Student: The target is an HAD-IA family hydrolase from Bacillaceae.

Its sequence is: MNILWDFDGTLVDSYRLFVKLFKEVLQDDATEEEIFRHLKISFTHAFEYYGFSEELKEKFRYLEDELEPSEFIPFEDLEKVLELADQNFIVTHNSRKVVTDVLDHHGLKGQFTKIIGYEDEFPRKPDPSAYKHILKEYSIDVVVGDRELDLIPAKELGIATCSFQNDLIEGMDYYVHTYQELYDILKAKLRM

The starting minibinder is: NPEIELEYYRLLRALRRELKRAADAGGDRERIREMRRAKRRLAKEGPNEEAIAELRRLIAEVRQ

A model of the two together, with the target as the first chain:
Amino acid sequence: MNILWDFDGTLVDSYRLFVKLFKEVLQDDATEEEIFRHLKISFTHAFEYYGFSEELKEKFRYLEDELEPSEFIPFEDLEKVLELADQNFIVTHNSRKVVTDVLDHHGLKGQFTKIIGYEDEFPRKPDPSAYKHILKEYSIDVVVGDRELDLIPAKELGIATCSFQNDLIEGMDYYVHTYQELYDILKAKLRM
Amino acid sequence: NPEIELEYYRLLRALRRELKRAADAGGDRERIREMRRAKRRLAKEGPNEEAIAELRRLIAEVRQ
């Protein structure tokens, strides 16, 4: 069984960090809950919605760059699911270098066969190009993501979909809130 | 001044990348530490012309 993962909000609970930084830069009455909702659509959407100037976007990116690998906390029970898979892949809008540093910090780097990030210059999700690149060499049995843009390309390619902590995405094969739930689903499939 | 603020944050991000590149390439560890300290001081100052000038000097030095 081979699994393709998003990174932020799927492998690591990074939106908690992003919301705090976004609120710090915005200096507005908006609540963290409101900001989170807009960030979960996309960063581009959130910047536009709150009317971020180019200097404010650059300040946010600076603050994001200053985050340490230790601040990106993996979700509970994630490692159990990674160990069920023969191969694990990452496709993210984040920096491949940042992702690699975070995984190294947590001792998880060896669990992943291929990591595609911003530096690899594929068209951004929901464009399927990065997924198709992996499919040239490997099969993918399930895609796990926290946003619709992660899962639409998988659905278009006929790959099983798992929405992580997002019940608002329609038409996915699995919806889980914990990795214990995903572990149980995948383990049952392997017995069949 | 939005132009100064934008340039200031662009230079902070650029200097971070250059120092990381130099460290990964096995550059002078003590000099890199000194420049990282300087970057942190300049980040606390906030946007201003003097900070921009100093950030540009540090970037030019790292690239040599």

Tutor: Every structure and binding effect we discuss is computed, and none is measured.

Student: What happens to binding if we edit the binder with E5R?

Tutor: It is predicted to weaken. This reverses a charge on the binder's first helix, but neither version settles reliably on the target, so no contact explains the loss. The starting design remains the current lead.

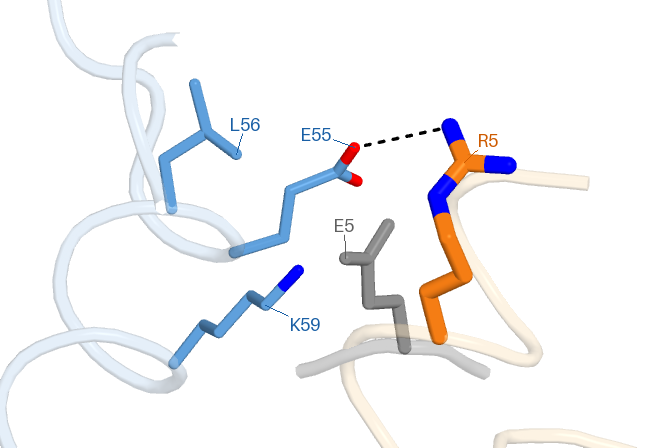
E5R near target E55, L56 and K59, with the old side chain gray, the new one orange and target residues blue. Here and below, any dashes link polar atoms that lie close in one sampled model; the text goes by what most predictions agree on, which may be fewer bonds.

Student: Does R10H undermine the current lead?

Tutor: Yes, predicted binding drops. A long, positive side chain on the first helix becomes a shorter, mostly neutral ring, and the binder's placement stays uncertain.

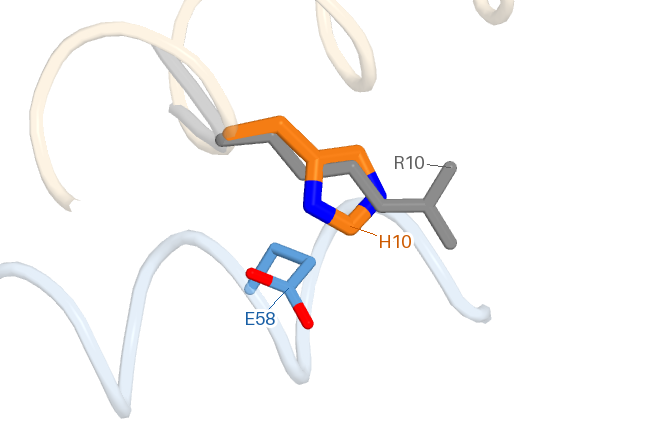
R10H with target E58.

Student: If we make P2R+Y9L+L12M, do we lose affinity?

Tutor: Yes, computed affinity falls. The first helix gains a charge, loses an aromatic ring and takes a more flexible side chain at 12. Without a dependable pose, the cause is unclear.

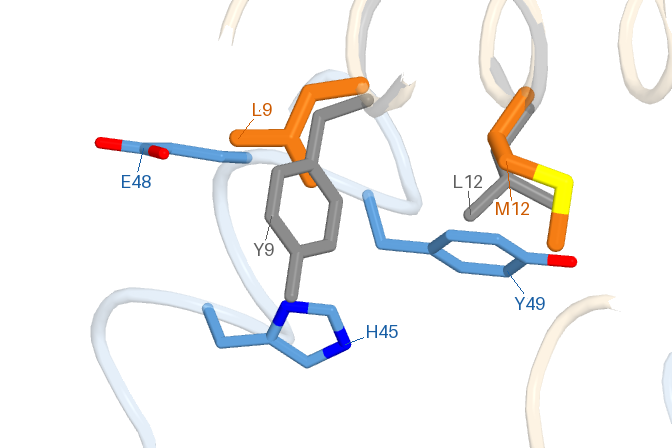
Y9L and L12M with target H45, E48 and Y49, the old binder overlaid on the new pose.

Student: Does Y9N leave the target bound more firmly than the current lead does?

Tutor: No, less firmly, in the prediction. A small polar amide replaces the aromatic ring, with no trustworthy contacts before or after.

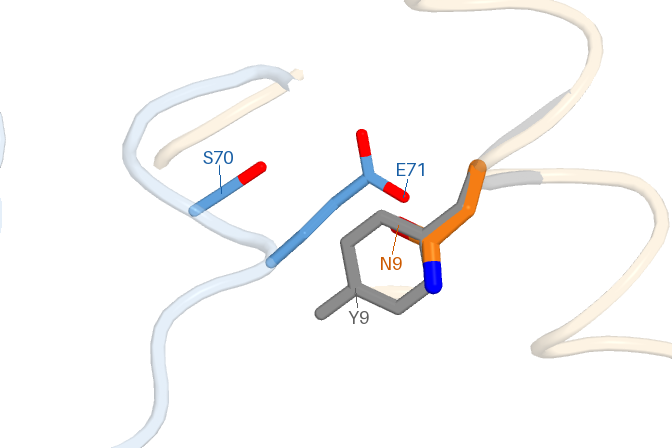
Y9N with target S70 and E71, the old binder overlaid on the new pose.

Student: What happens if we go with L6E+L12F+A43V?

Tutor: Modelled binding gets weaker. The first helix gains an acid and a ring, and the second a small branched side chain. The binder still has no clear site, and I can't single out one edit.

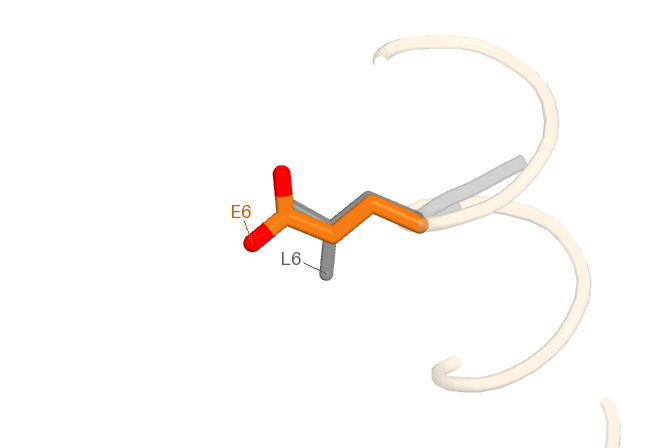
L6E, with the old binder overlaid on the new pose.

Student: Does E5Q set the current lead back?

Tutor: Yes, it is expected to bind less well. Neutralizing this charge loses ground, as reversing it does, and again there is no reliable interface to say why.

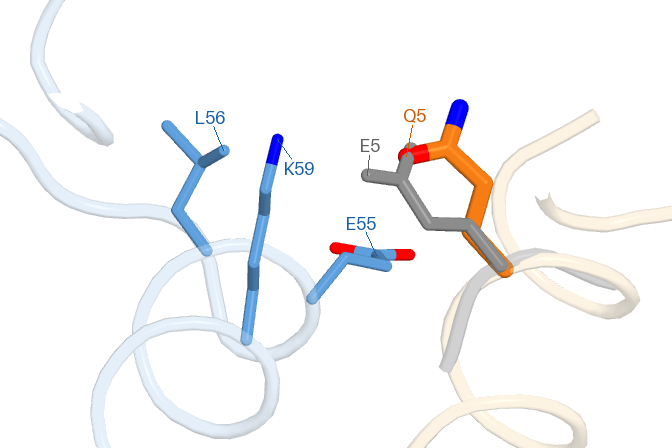
E5Q with target E55, L56 and K59.

Student: Would L6M+Y9E+L12F cost us affinity?

Tutor: Yes, predicted affinity falls. Binder positions 6 and 12 stay hydrophobic while 9 turns acidic, and the pose remains unresolved. We keep the starting design.

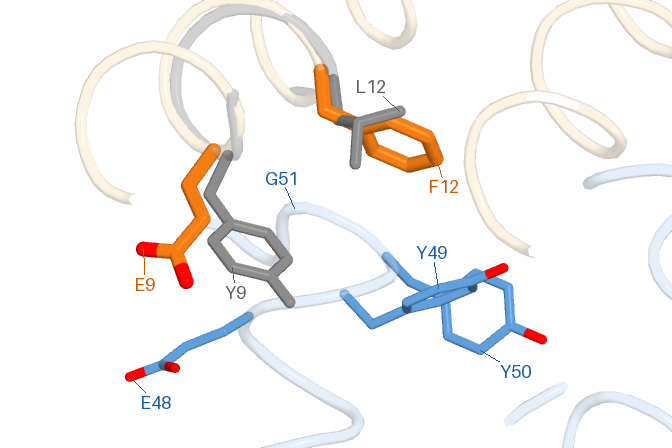
Y9E and L12F with target E48, Y49 and Y50, the old binder overlaid on the new pose.

Student: I'm curious whether A43Y leaves the target bound more firmly.

Tutor: Yes, far more firmly, by prediction. The binder now takes a well-defined position, with Y43 on its second helix resting against target Y62 and L63. A large aromatic ring can cover hydrophobic surface beyond the reach of alanine's methyl group, which probably anchors the complex. The A43Y design becomes the current lead.

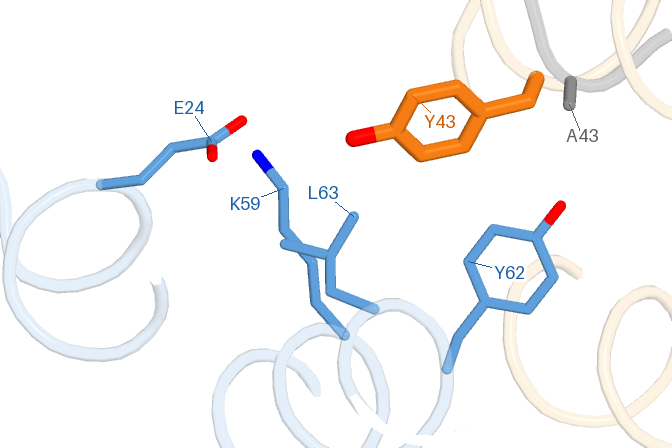
A43Y with target E24, K59, Y62 and L63.

Student: What does R13N do to binding?

Tutor: It gets much weaker in the model. In the current lead, R13 on the first helix lies against target E58, R61 and Y62 and forms salt bridges with E58 and D65, despite the like charge of R61 nearby. With asparagine, the pose becomes uncertain. A short, neutral side chain presumably cannot span those two acids.

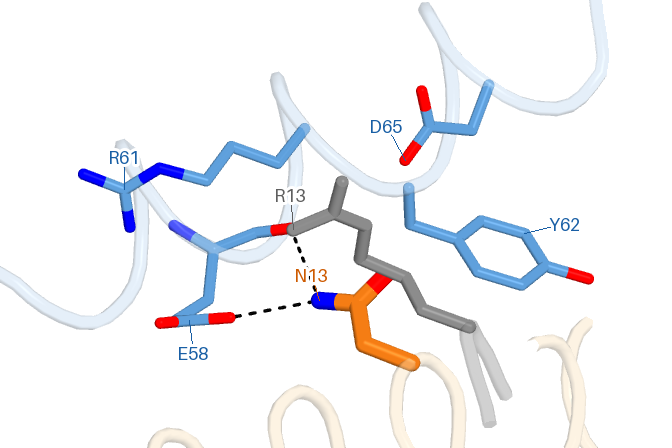
R13N with target E58, R61, Y62 and D65.

Student: Does Y9E undermine what the current lead does well?

Tutor: Yes, predicted binding suffers badly. Binder Y9 leans on target E58 and K59, and with glutamate there the binder has no settled placement. It likely misses the ring's broad packing surface, and the added acid may repel target E58.

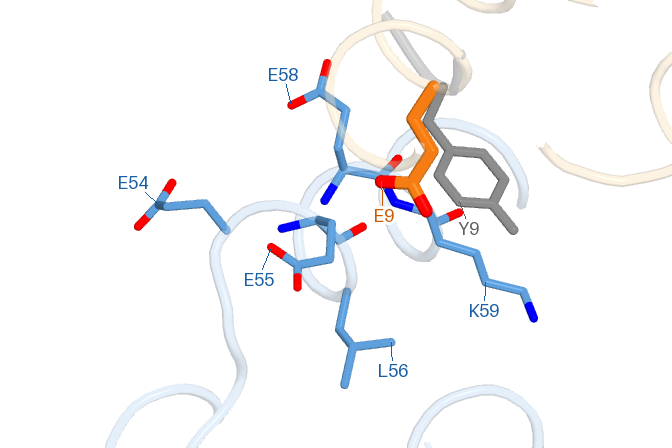
Y9E with target E55, E58 and K59, the variant overlaid on the earlier pose.

Student: If we make L6Q, do we lose affinity?

Tutor: Yes, computed affinity falls sharply. Binder L6 sits against target E54, E55 and E58, while the glutamine version cannot be placed reliably. Glutamates have nonpolar stems beneath their charged tips, and leucine may cover these better than a polar amide does.

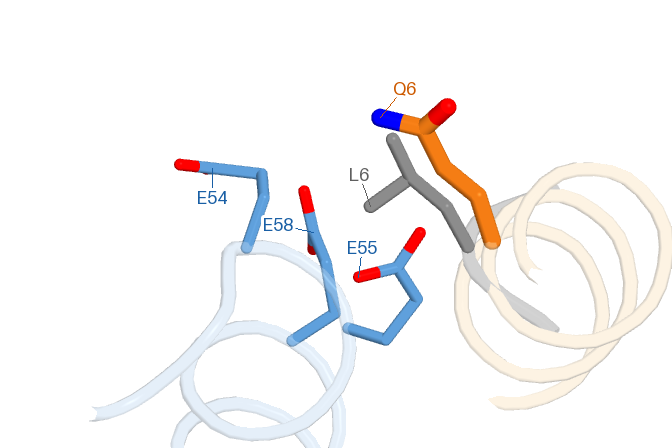
L6Q with target E54, E55 and E58.

Student: Is the target held more firmly with R16H?

Tutor: Yes, much more firmly, according to the prediction. R16, on the first helix, touches target D65, hydrogen-bonds to its backbone and makes a salt bridge with target E66. Histidine keeps the D65 contacts and trades the bridge for packing and a hydrogen bond with E66. The compact ring seems to fit this spot better, even though binder K39 loses its hydrogen bond to target Y62. R16H joins A43Y in the current lead.

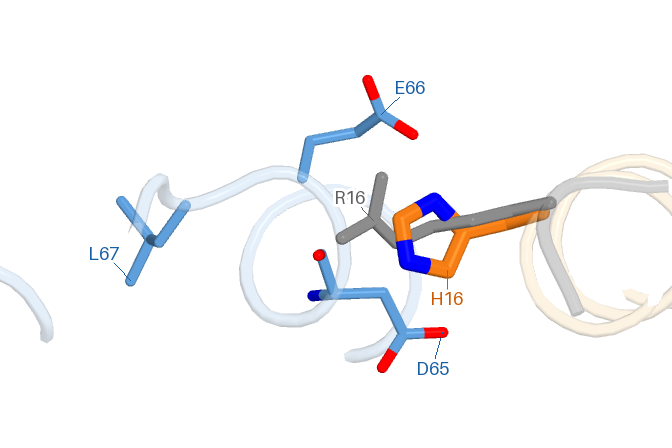
R16H with target D65, E66 and L67.

Student: What happens to binding with R10K+R37E+A38L?

Tutor: It is predicted to improve. Binder K10 rests on target E58 as the arginine does, and positions 37 and 38 on the second helix make no lasting contact with the target before or after. The contacts don't explain the gain, and no single edit can take the credit. All three are carried forward.

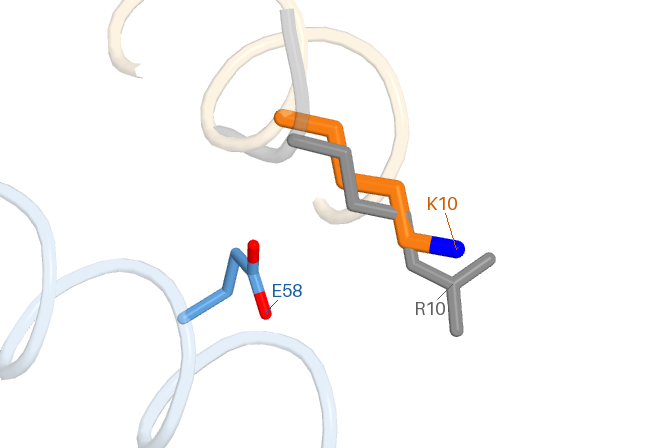
R10K with target E58.

Student: Does P2A+E5R+K39G undermine the current lead?

Tutor: Yes, modelled binding declines. Binder position 2 only grazes target E55 either way, while R5 turns a like-charge pairing with E55 into a salt bridge. On the second helix, K39's bridge to target E66 disappears, and glycine merely brushes target Y62. Elsewhere, binder R40 gains bridges to target E66 and E68, and binder Y43 reaches target K59, but binder H16 stops packing against E66.

The losses around target E66, or glycine's tendency to loosen a helix, may outweigh the new bridges, though this step doesn't separate the edits. None is kept.

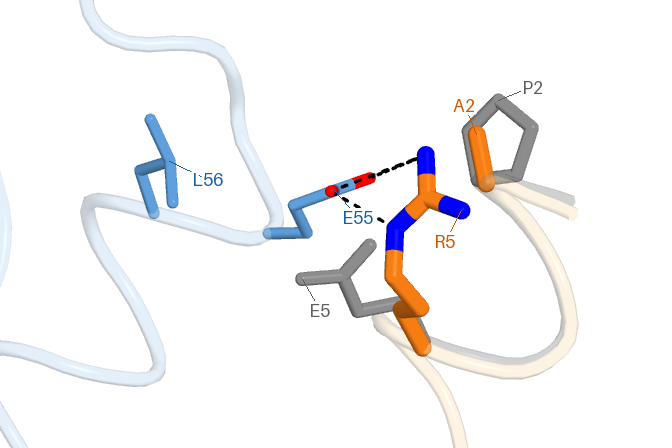
E5R and P2A with target E55 and L56.

Student: Do we lose affinity with Y9W+H16R+K39V?

Tutor: Yes, expected affinity drops steeply, and the pose is no longer dependable. These edits enlarge the ring that lies on target E58 and K59, undo the favorable histidine beside target D65 and E66, and remove the lysine that pairs with E66. Arginine at 16 allows a clear pose in an earlier lead, so that reversal may not be the whole cause. The current lead stands.

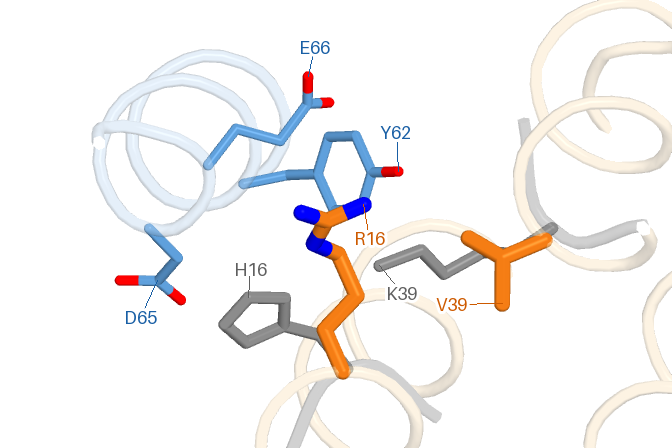
H16R and K39V with target Y62, D65 and E66.

Student: Which design comes out best overall?

Tutor: The one carrying R10K+R16H+R37E+A38L+A43Y. It has a confidently modelled interface and is predicted to bind far better than the start.

Its sequence is: NPEIELEYYKLLRALHRELKRAADAGGDRERIREMRELKRRLYKEGPNEEAIAELRRLIAEVRQ

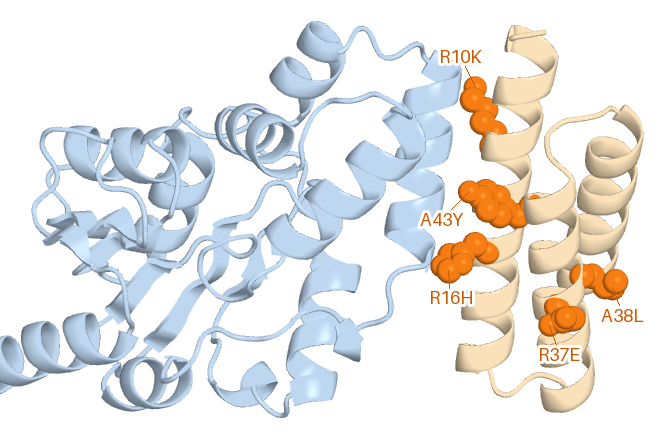
The whole final complex, with the target pale blue, the binder pale orange and side chains that differ from the start as orange spheres.

Student: So what does this target want from a binder?

Tutor: The predictions favor close packing along a largely acidic helical surface, supported by well-placed positive charges. The clearest gains come from tyrosine at binder position 43, covering target Y62 and L63, and histidine at 16, packing and hydrogen-bonding with target D65 and E66.

They also favor keeping the binder's hydrophobic L6 against the target's glutamates, its aromatic Y9 over target E58 and K59, and its long, positive R13 between target E58 and D65. Binder K10 on target E58, L12 on target Y62, and salt bridges from K20 to target D101 and K39 to target E66 extend the interface, though no step isolates their value.

The predictions argue against a polar amide at 6, an acid or small amide at 9, and a short neutral residue at 13. Avoid assuming, too, that an acidic target always rewards more positive charge: both designs with arginine at 5 fall behind, and at 16 the predictions prefer histidine to a salt-bridging arginine.